User: How does an antibody grip a site that mixes greasy side chains, charges and exposed backbone? The target is bacterial steroid delta-isomerase.

Target sequence: MTPAQIVRNWIDRFNASDIEGLAALYAPDAINHQVVTKPLKGRDEIKKLFEVEFGRAKMVCIPEKLHEAGDWAILEWRDPLGLQGCGFFEVKNDLIVFQRGYFDQLTFFRIQGIPVPEEYLKS

Starting Fv: VH: EVQLVESGGGLVQPGGSLRLSCAASGFTVSSYAIHWVRQAPGKGLEWVGWILLLIDRTDYADSVKGRFTISADTSKNTAYLQMNSLRAEDTAVYYCARAKYALEYWGQGTLVTVSS VL: DIQMTQSPSSLSASVGDRVTITCRASQDIDDWLAWYQQKPGKAPKLLIYSATSLQSGVPSRFSGSGSGTDFTLTISSLQPEDFATYYCQQQANTSITFGQGTKVEIK

A model of the two together, with the target as the first chain:
């Protein structure tokens, strides 16, 4: 499968809140780094993140563009409120081995109509 | 169509408790910040607090911290304002509102009167 | 908390007048400001978000301007349905505060 095909499957499982299917797309030692936080190392830690997030809310990823570059796919995405971001996925042997995500946290708080949380002002 | 409907207002004695409900339709309550805003009779708007389940956070105005608690039940698509240790100055119409950039959709309000 | 001071507290105007309401923040809030309209017995209605962005369904006679500490709501030609109380609101930093309101009355 191409990197883009793996990422399309990732989007489908993410939007279905399919935690088992989503976790199965990652290599055992995969890294998921959303740059606003510390990297998560390993499939089990990545699965725990999805368990927490999907337990809180219905998560929706709206794909806008999907690019390929060698073993990489780059996903430009939006959420239902219009927050935009991008994800970088490195795929080896049909598994995600590395993922890096970018979005603007201040834009997130603005779109959500809440002030910046106090802990984000102290670091 | 997005709608918010408050309920649970009424007359309560000082020191009493009351729980307000904010029933949402046309959107999922867990995906948006839900705010409570109050307006004392003949007075201006005062922000009370918000909940955003997406990040598991609440926040409150200093005037209500420790007395009021905001929660939500996703199975009922409803937010709640639990008001304890009520005081006369808590008398107001209470609105809930859904945020997107600003307070985009408001309910009709429910009156809370705190009086002996 | 960031204090929001509106001017004037009230004004009287005629249909067709240009009306200007100002809002001053006690510290820089960039463009994290909204304007609301409220009629007696009704919930507030959002007019302007992000200081200058017109909410969907709001007539184009309403406009917002400013950034930092000084903000203005303008009604270019007042209509009978525009007699109401107007509030500014900020959500910068850690707090959310409203101005005290400006009542626009028929002359």
């Amino acid at each position: 499968m191409t990197p883009a095909q793996i990422v399309r499957n990732w989007i489908d499982r993410f939007n279905a809140s399919d935690i088992e299917g989503l976790a199965a797309l990652y290599a055992p030692d995969a890294i998921n780094h959303q740059v606003v936080t510390k990297p998560l190392k390993g499939r089990d830690e990545i699965k725990k993140l999805f368990e927490v997030e999907f337990g809180r809310a219905k998560m929706v990823c709206i794909p806008e563009k999907l690019h390929e570059a060698g073993d990489w796919a780059i996903l430009e995405w939006r959420d239902p409120l219009g927050l935009q971001g991008c994800g970088f996925f490195e795929v080896k042997n049909d598994l995600i081995v590395f993922q890096r995500g970018y979005f603007d946290q201040l834009t997130f708080f603005r779109i959500q109509g809440i002030p910046v949380p106090e802990e984000y002002l102290k670091s | 169509e997005v709608q918010l409907v408050e309920s649970g207002g009424g007359l309560v004695q000082p020191g009493g408790s009351l729980r307000l409900s904010c029933a949402a339709s046309g959107f999922t309550v867990s995906s948006y910040a839900i705010h409570w805003v109050r307006q004392a009779p003949g007075k201006g708007l005062e922000w009370v607090g918000w909940i955003l389940l997406l990040i598991d956070r609440t926040d409150y105005a200093d005037s209500v911290k420790g007395r009021f608690t905001i929660s939500a039940d996703t199975s009922k698509n409803t937010a709640y304002l639990q008001m304890n240790s009520l005081r006369a100055e808590d008398t107001a119409v209470y609105y809930c509102a859904r945020a997107k950039y600003a307070l985009e959709y408001w309910g009709q309000g429910t009156l809370v009167t705190v009086s002996s | 908390d960031i204090q929001m001071t509106q001017s004037p507290s009230s004004l009287s105007a005629s249909v067709g007048d240009r009306v200007t309401i100002t809002c001053r923040a006690s510290q820089d809030i960039d463009d994290w400001l909204a304007w609301y309209q409220q009629k007696p017995g009704k919930a507030p209605k959002l007019l302007i978000y992000s200081a200058t962005s017109l909410q969907s369904g709001v007539p184009s006679r309403f406009s917002g301007s400013g950034s930092g500490t000084d903000f203005t709501l303008t009604i270019s030609s007042l209509q009978p349905e525009d007699f109401a109380t107007y509030y500014c609101q900020q959500q910068a930093n850690t707090s959310i505060t409203f101005g005290q309101g400006t009542k626009v009355e028929i002359k």

Expert: It must cover the nonpolar patches while giving buried polar groups partners to replace water. All structures and binding effects here are computed, not measured, and may be mistaken.

HC and LC mark the antibody's heavy and light chains, each numbered sequentially; unprefixed residues are the target's. Each candidate modifies the incumbent, the best design so far.

User: Good or bad for binding: HC Ser30Trp/HC Trp50Leu?

Expert: Very bad, by prediction. Originally, HC Ser30 rests against Ala57, and HC Trp50 against Ile114 and Pro115. The candidate has no reliable pose, so crowding at the first site and lost packing at the second are only guesses.

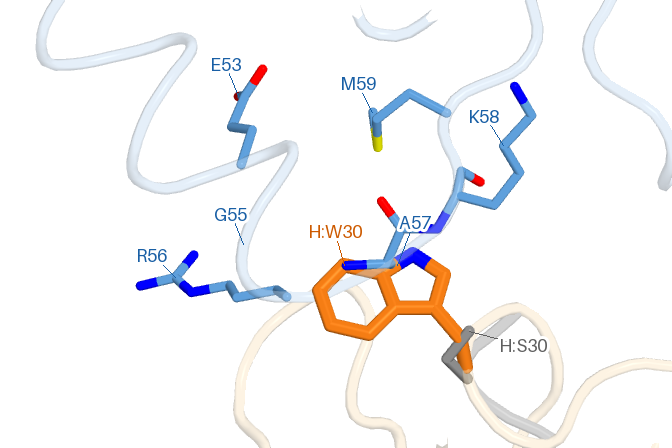
HC Ser30Trp overlaid on the earlier pose near Arg56 and Ala57, with the old side chain gray, the new orange and target residues blue. Throughout, dashed lines are the polar contacts of just the one model drawn; the text follows the consensus of the predictions, so the two can differ.

User: Tell me what HC Ser30Val/LC Ser50Gly does to affinity.

Expert: It sharply lowers predicted affinity. The HC serine lies against Ala57 and the LC serine grazes Arg110. Both hydroxyls disappear, but without a dependable pose the cause stays open.

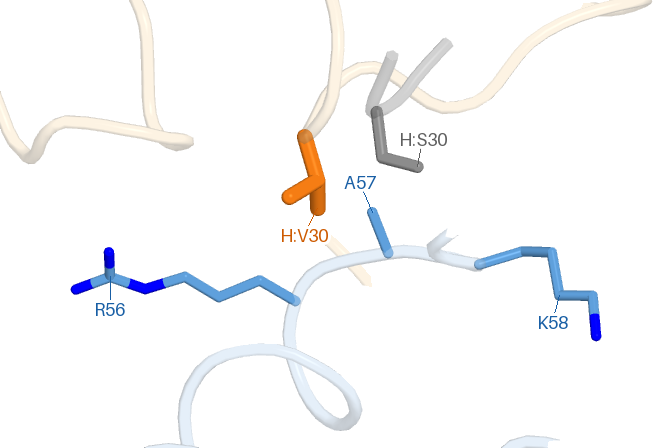
HC Ser30Val beside Arg56, Ala57 and Lys58.

User: How would you characterise the impact of HC Leu54Phe/LC Gln91Ser on the bound state?

Expert: The modelled complex is destabilised. In CDR-H2, HC Phe54 keeps the contact with Phe108, reaches Met59 and bonds to Arg56 through its backbone. However, LC Ser91 only brushes Gly113, where glutamine packed, while HC Trp50 leaves Pro115 and HC Ala99 leaves Gly113. These losses may outweigh the gains.

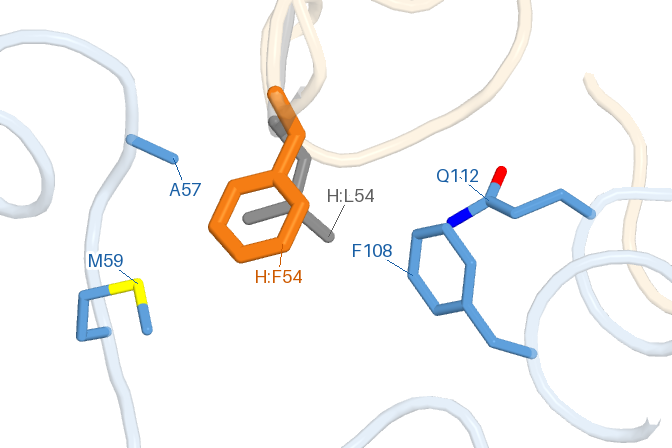
HC Leu54Phe beside Met59 and Phe108.

User: True or false: with HC Tyr101Arg/LC Ile96Tyr, the antibody no longer binds as well as the incumbent.

Expert: True, it is predicted to bind far less well. The incumbent's HC Tyr101, in CDR-H3, lies against Arg110 and Ile111, and LC Ile96 against Pro115. No trustworthy pose emerges, though repulsion from Arg110 or crowding at Pro115 is plausible.

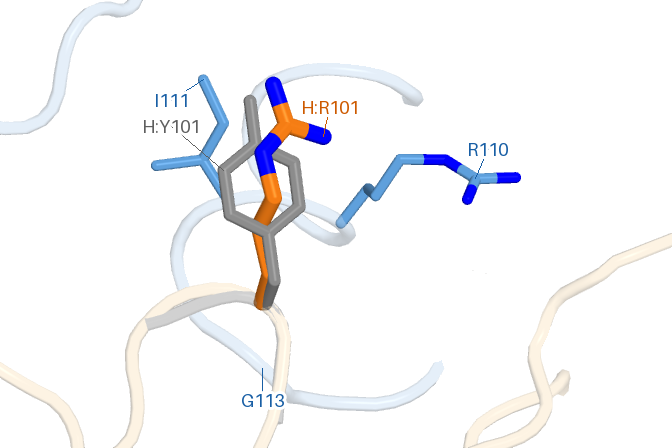
HC Tyr101Arg overlaid on the earlier pose near Arg110 and Ile111.

User: Does HC Lys100Glu/LC Ala92Gly sacrifice binding strength?

Expert: No, predicted strength improves, and this becomes the incumbent. The mutated residues' contacts don't explain it: HC Glu100 still meets Leu81, and LC Gly92 still skims Pro115. Elsewhere, HC Phe27 and HC Thr28 gain hydrogen bonds to Arg56, perhaps outweighing the packing lost by HC Tyr32 and HC Trp50.

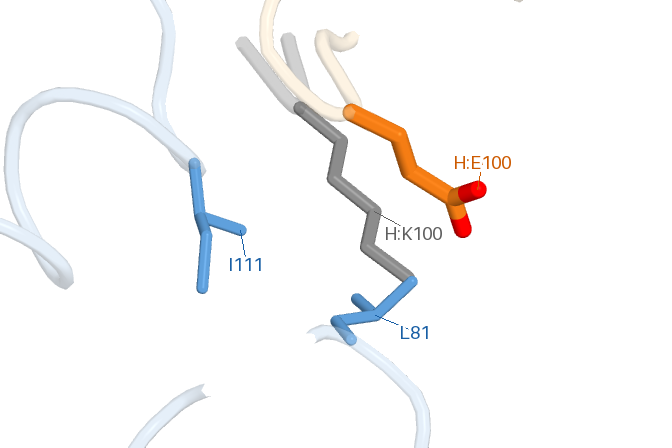
HC Lys100Glu near Leu81 and Ile111, with the old binder overlaid on the new pose.

User: Good or bad for binding: HC Phe27Tyr/HC Ile55Val?

Expert: Bad, by prediction. HC Tyr27 preserves the backbone bond to Arg56, but neighbouring HC Thr28 loses its hydrogen bond there. The shorter HC Val55 trades Phe109 for Val36, which HC Leu54 releases. Either disturbance could be responsible.

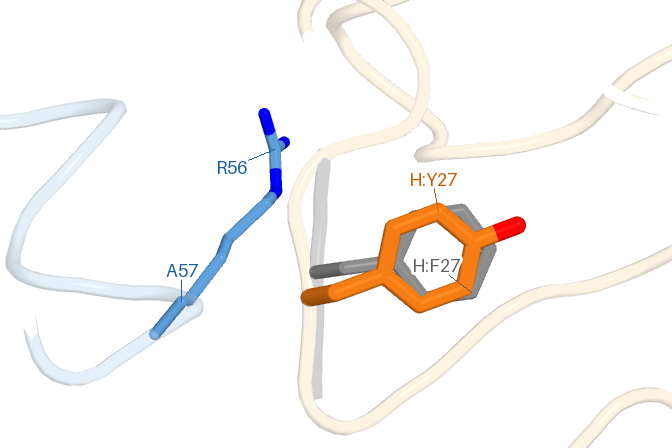
HC Phe27Tyr beside Arg56 and Ala57.

User: Tell me what HC Tyr101Pro/LC Ser50Gly does to affinity.

Expert: It greatly lowers computed affinity. HC Tyr101 hydrogen-bonds to the backbones of Leu81 and Ile111 and covers Arg110 and Ile111. Proline, lacking both the aromatic ring and a backbone NH, hardly reaches that helix. LC Ser50's hydrogen bond to Arg110 also vanishes, so both mutations may contribute.

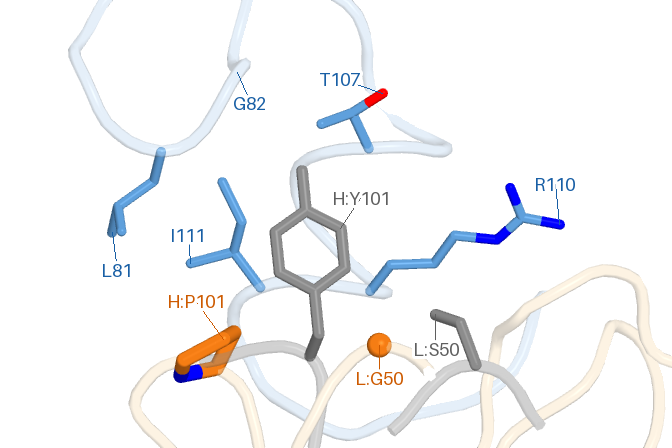
HC Tyr101Pro/LC Ser50Gly near Leu81, Arg110 and Ile111.

User: How would you characterise the impact of HC Thr28Ser/LC Gln91Ser?

Expert: The modelled bound state is stabilised, making this the incumbent. In CDR-H1, HC Ser28 keeps the bond to Arg56 and hydrogen-bonds to Glu53, where threonine merely packed. LC Ser91 loosens contact with Gly113, while HC Tyr32 regains Leu81 and LC Trp32 reaches Leu106. A small hydroxyl bridging two charged residues plausibly helps, though neither mutation is isolated.

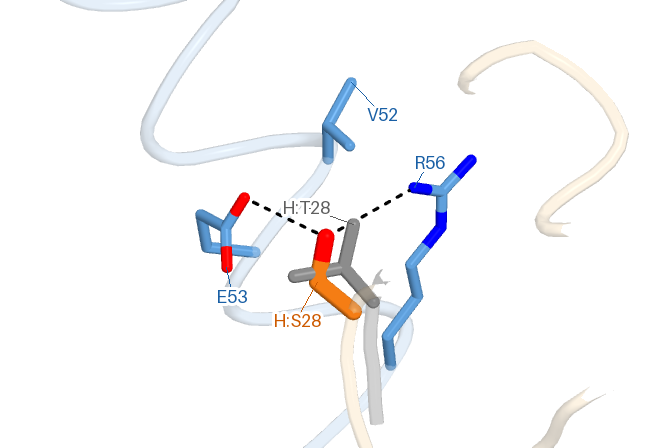
HC Thr28Ser beside Glu53 and Arg56.

User: True or false: with HC Leu54Tyr/LC Thr94Ser, binding falls below the incumbent's.

Expert: False; predicted binding is about equal, and the incumbent stays. HC Tyr54 retains Val36, Thr37 and Phe108 and adds Phe103, while LC Ser94 largely withdraws from Glu118. The effects may cancel, or both may be small.

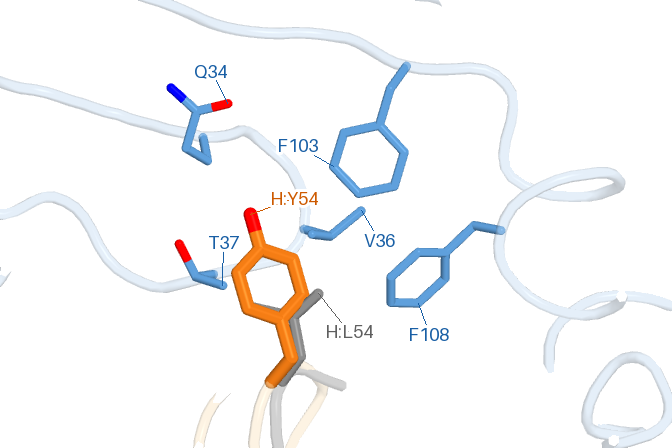
HC Leu54Tyr among Val36, Thr37, Phe103 and Phe108.

User: Does HC Tyr101Asp/LC Ser50Ala sacrifice binding strength?

Expert: Yes, predicted strength falls. HC Asp101 forms a salt bridge with Arg110 and keeps the backbone bond to Ile111, but loses tyrosine's packing on Ile111 and its bond to Leu81. LC Ala50 gives up serine's bond to Arg110. The new charge pair apparently cannot repay these losses.

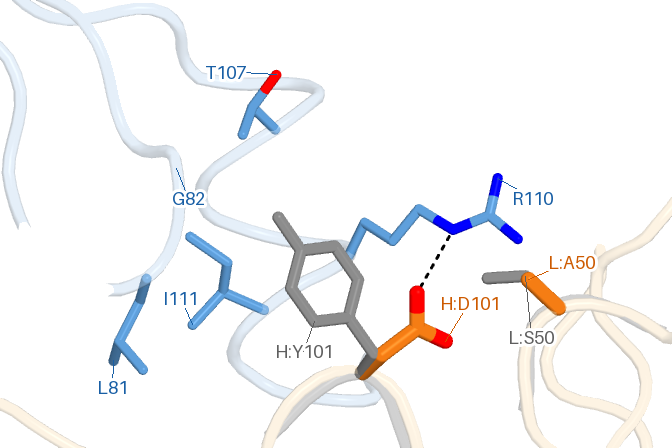
HC Tyr101Asp/LC Ser50Ala near Leu81, Arg110 and Ile111.

User: Good or bad for binding: HC Gly26Ser/HC Phe27Leu?

Expert: Bad, as modelled. Both original residues bond backbone-to-backbone with Arg56; afterwards only HC Leu27 does, and HC Ser28 loses its Arg56 bond too. Glycine's flexibility or phenylalanine's bulk may support the loop shape these bonds need.

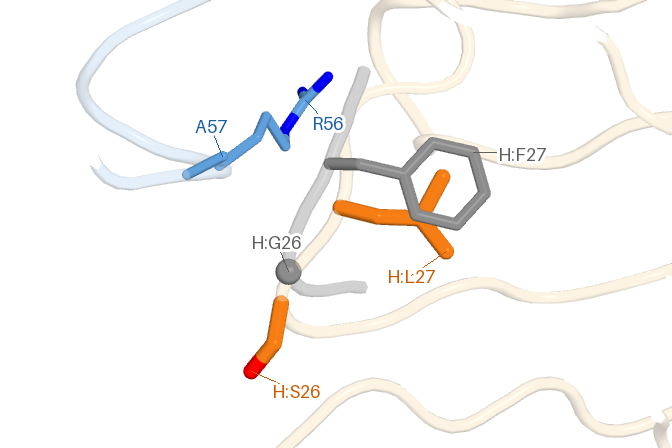
HC Gly26Ser/HC Phe27Leu beside Arg56 and Ala57.

User: Tell me what HC Ser31Asp/LC Ser91Asn does to affinity.

Expert: Expected affinity is essentially unchanged, so the incumbent stays. LC Asn91 turns a glancing contact with Gly113 into packing and a hydrogen bond. HC Asp31 keeps its backbone bond to Gln112 but puts negative charge near Glu53, which loses its bonds to HC Ser28 and HC Ser30. Gain and loss may balance.

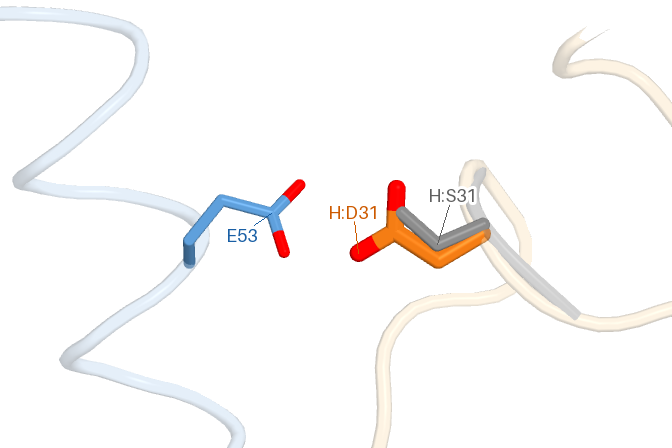
HC Ser31Asp beside Glu53.

User: How would you characterise the impact of HC Ala33Asn/LC Ser91Gly?

Expert: The predicted bound state is strongly destabilised. HC Asn33 adds hydrogen bonds to Gln112 beyond alanine's backbone bond, yet HC Ala99, HC Tyr32 and LC Trp32 lose packing on Gln112, Leu81 and Leu106 respectively. LC Gly91 loses even serine's faint contacts. Asparagine may be too large here, or glycine may loosen CDR-L3.

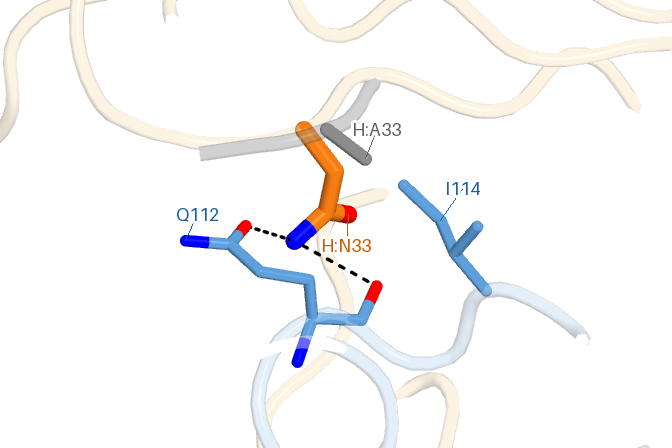
HC Ala33Asn beside Gln112 and Ile114.

User: True or false: with HC Ser31Asn/LC Ser91Arg, the antibody binds less well than the incumbent.

Expert: False; it is predicted to bind about as well, and the incumbent stays. HC Asn31 gains a bond to Glu53 as HC Ser30 loses one. LC Arg91 lies along Gly113, Ile114 and Pro115, which serine only grazed, and bonds to Ile114's backbone, but LC Trp32 leaves Leu106. The extra contacts bring no evident net gain.

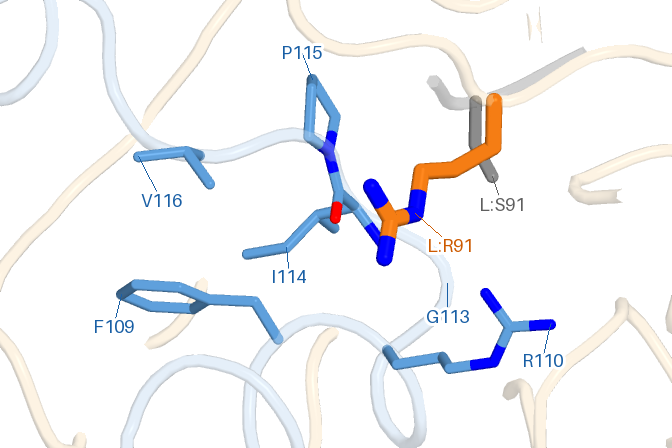
LC Ser91Arg beside Gly113, Ile114 and Pro115.

User: Does HC Ala99Tyr/LC Thr94Phe sacrifice binding strength?

Expert: Yes, predicted strength drops steeply. In the incumbent, HC Ala99 sits against Gln112 and LC Thr94 against Glu118. Aromatic rings may not fit there, but no credible pose is available to show it.

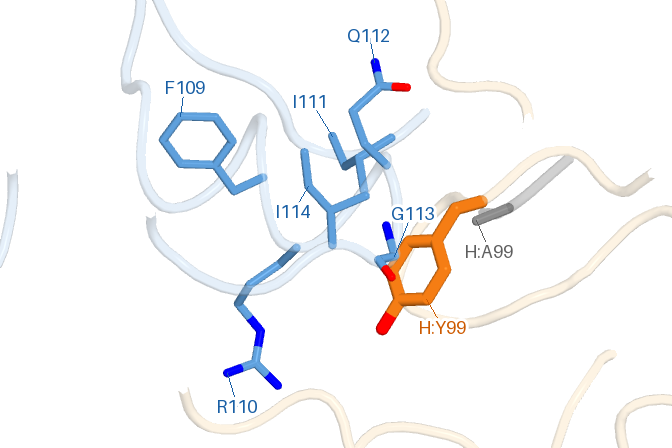
HC Ala99Tyr overlaid on the earlier pose near Ile111, Gln112 and Gly113.

User: Which design is best overall?

Expert: The one carrying HC Thr28Ser/HC Lys100Glu/LC Gln91Ser/LC Ala92Gly. It is predicted to bind far better than the start, with moderate confidence in its interface.

Its sequence: VH: EVQLVESGGGLVQPGGSLRLSCAASGFSVSSYAIHWVRQAPGKGLEWVGWILLLIDRTDYADSVKGRFTISADTSKNTAYLQMNSLRAEDTAVYYCARAEYALEYWGQGTLVTVSS VL: DIQMTQSPSSLSASVGDRVTITCRASQDIDDWLAWYQQKPGKAPKLLIYSATSLQSGVPSRFSGSGSGTDFTLTISSLQPEDFATYYCQQSGNTSITFGQGTKVEIK

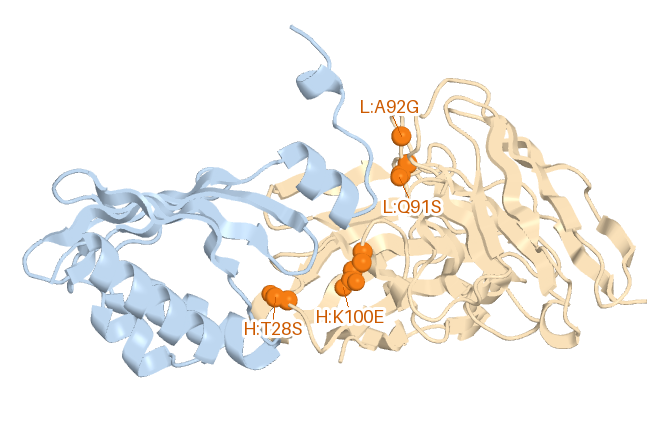
The final complex, with the target pale blue, the binder pale orange and side chains that differ from the start as orange spheres.

User: What does this target want from a binder?

Expert: Mutations come in pairs here, so single-position preferences are inferences. The predictions favour a CDR-H1 that offers backbone and small hydroxyls to Arg56 and Glu53, through HC Gly26, HC Phe27, HC Ser28 and HC Ser30. They favour aromatic HC Tyr101 against Arg110 and Ile111, with HC Glu100 alongside and LC Asp31, LC Trp32 and LC Ser50 surrounding Arg110. Hydrophobic HC Trp50, HC Leu52, HC Leu54, HC Ile55 and LC Ile96 cover Phe108, Phe109, Ile114 and Pro115.

Positions HC 31 and LC 91 appear to accept several polar side chains. The predictions disfavour enlarging HC Ser30, HC Ala33 or HC Ala99, replacing HC Tyr101, and gaining new polar contacts at the cost of several established ones.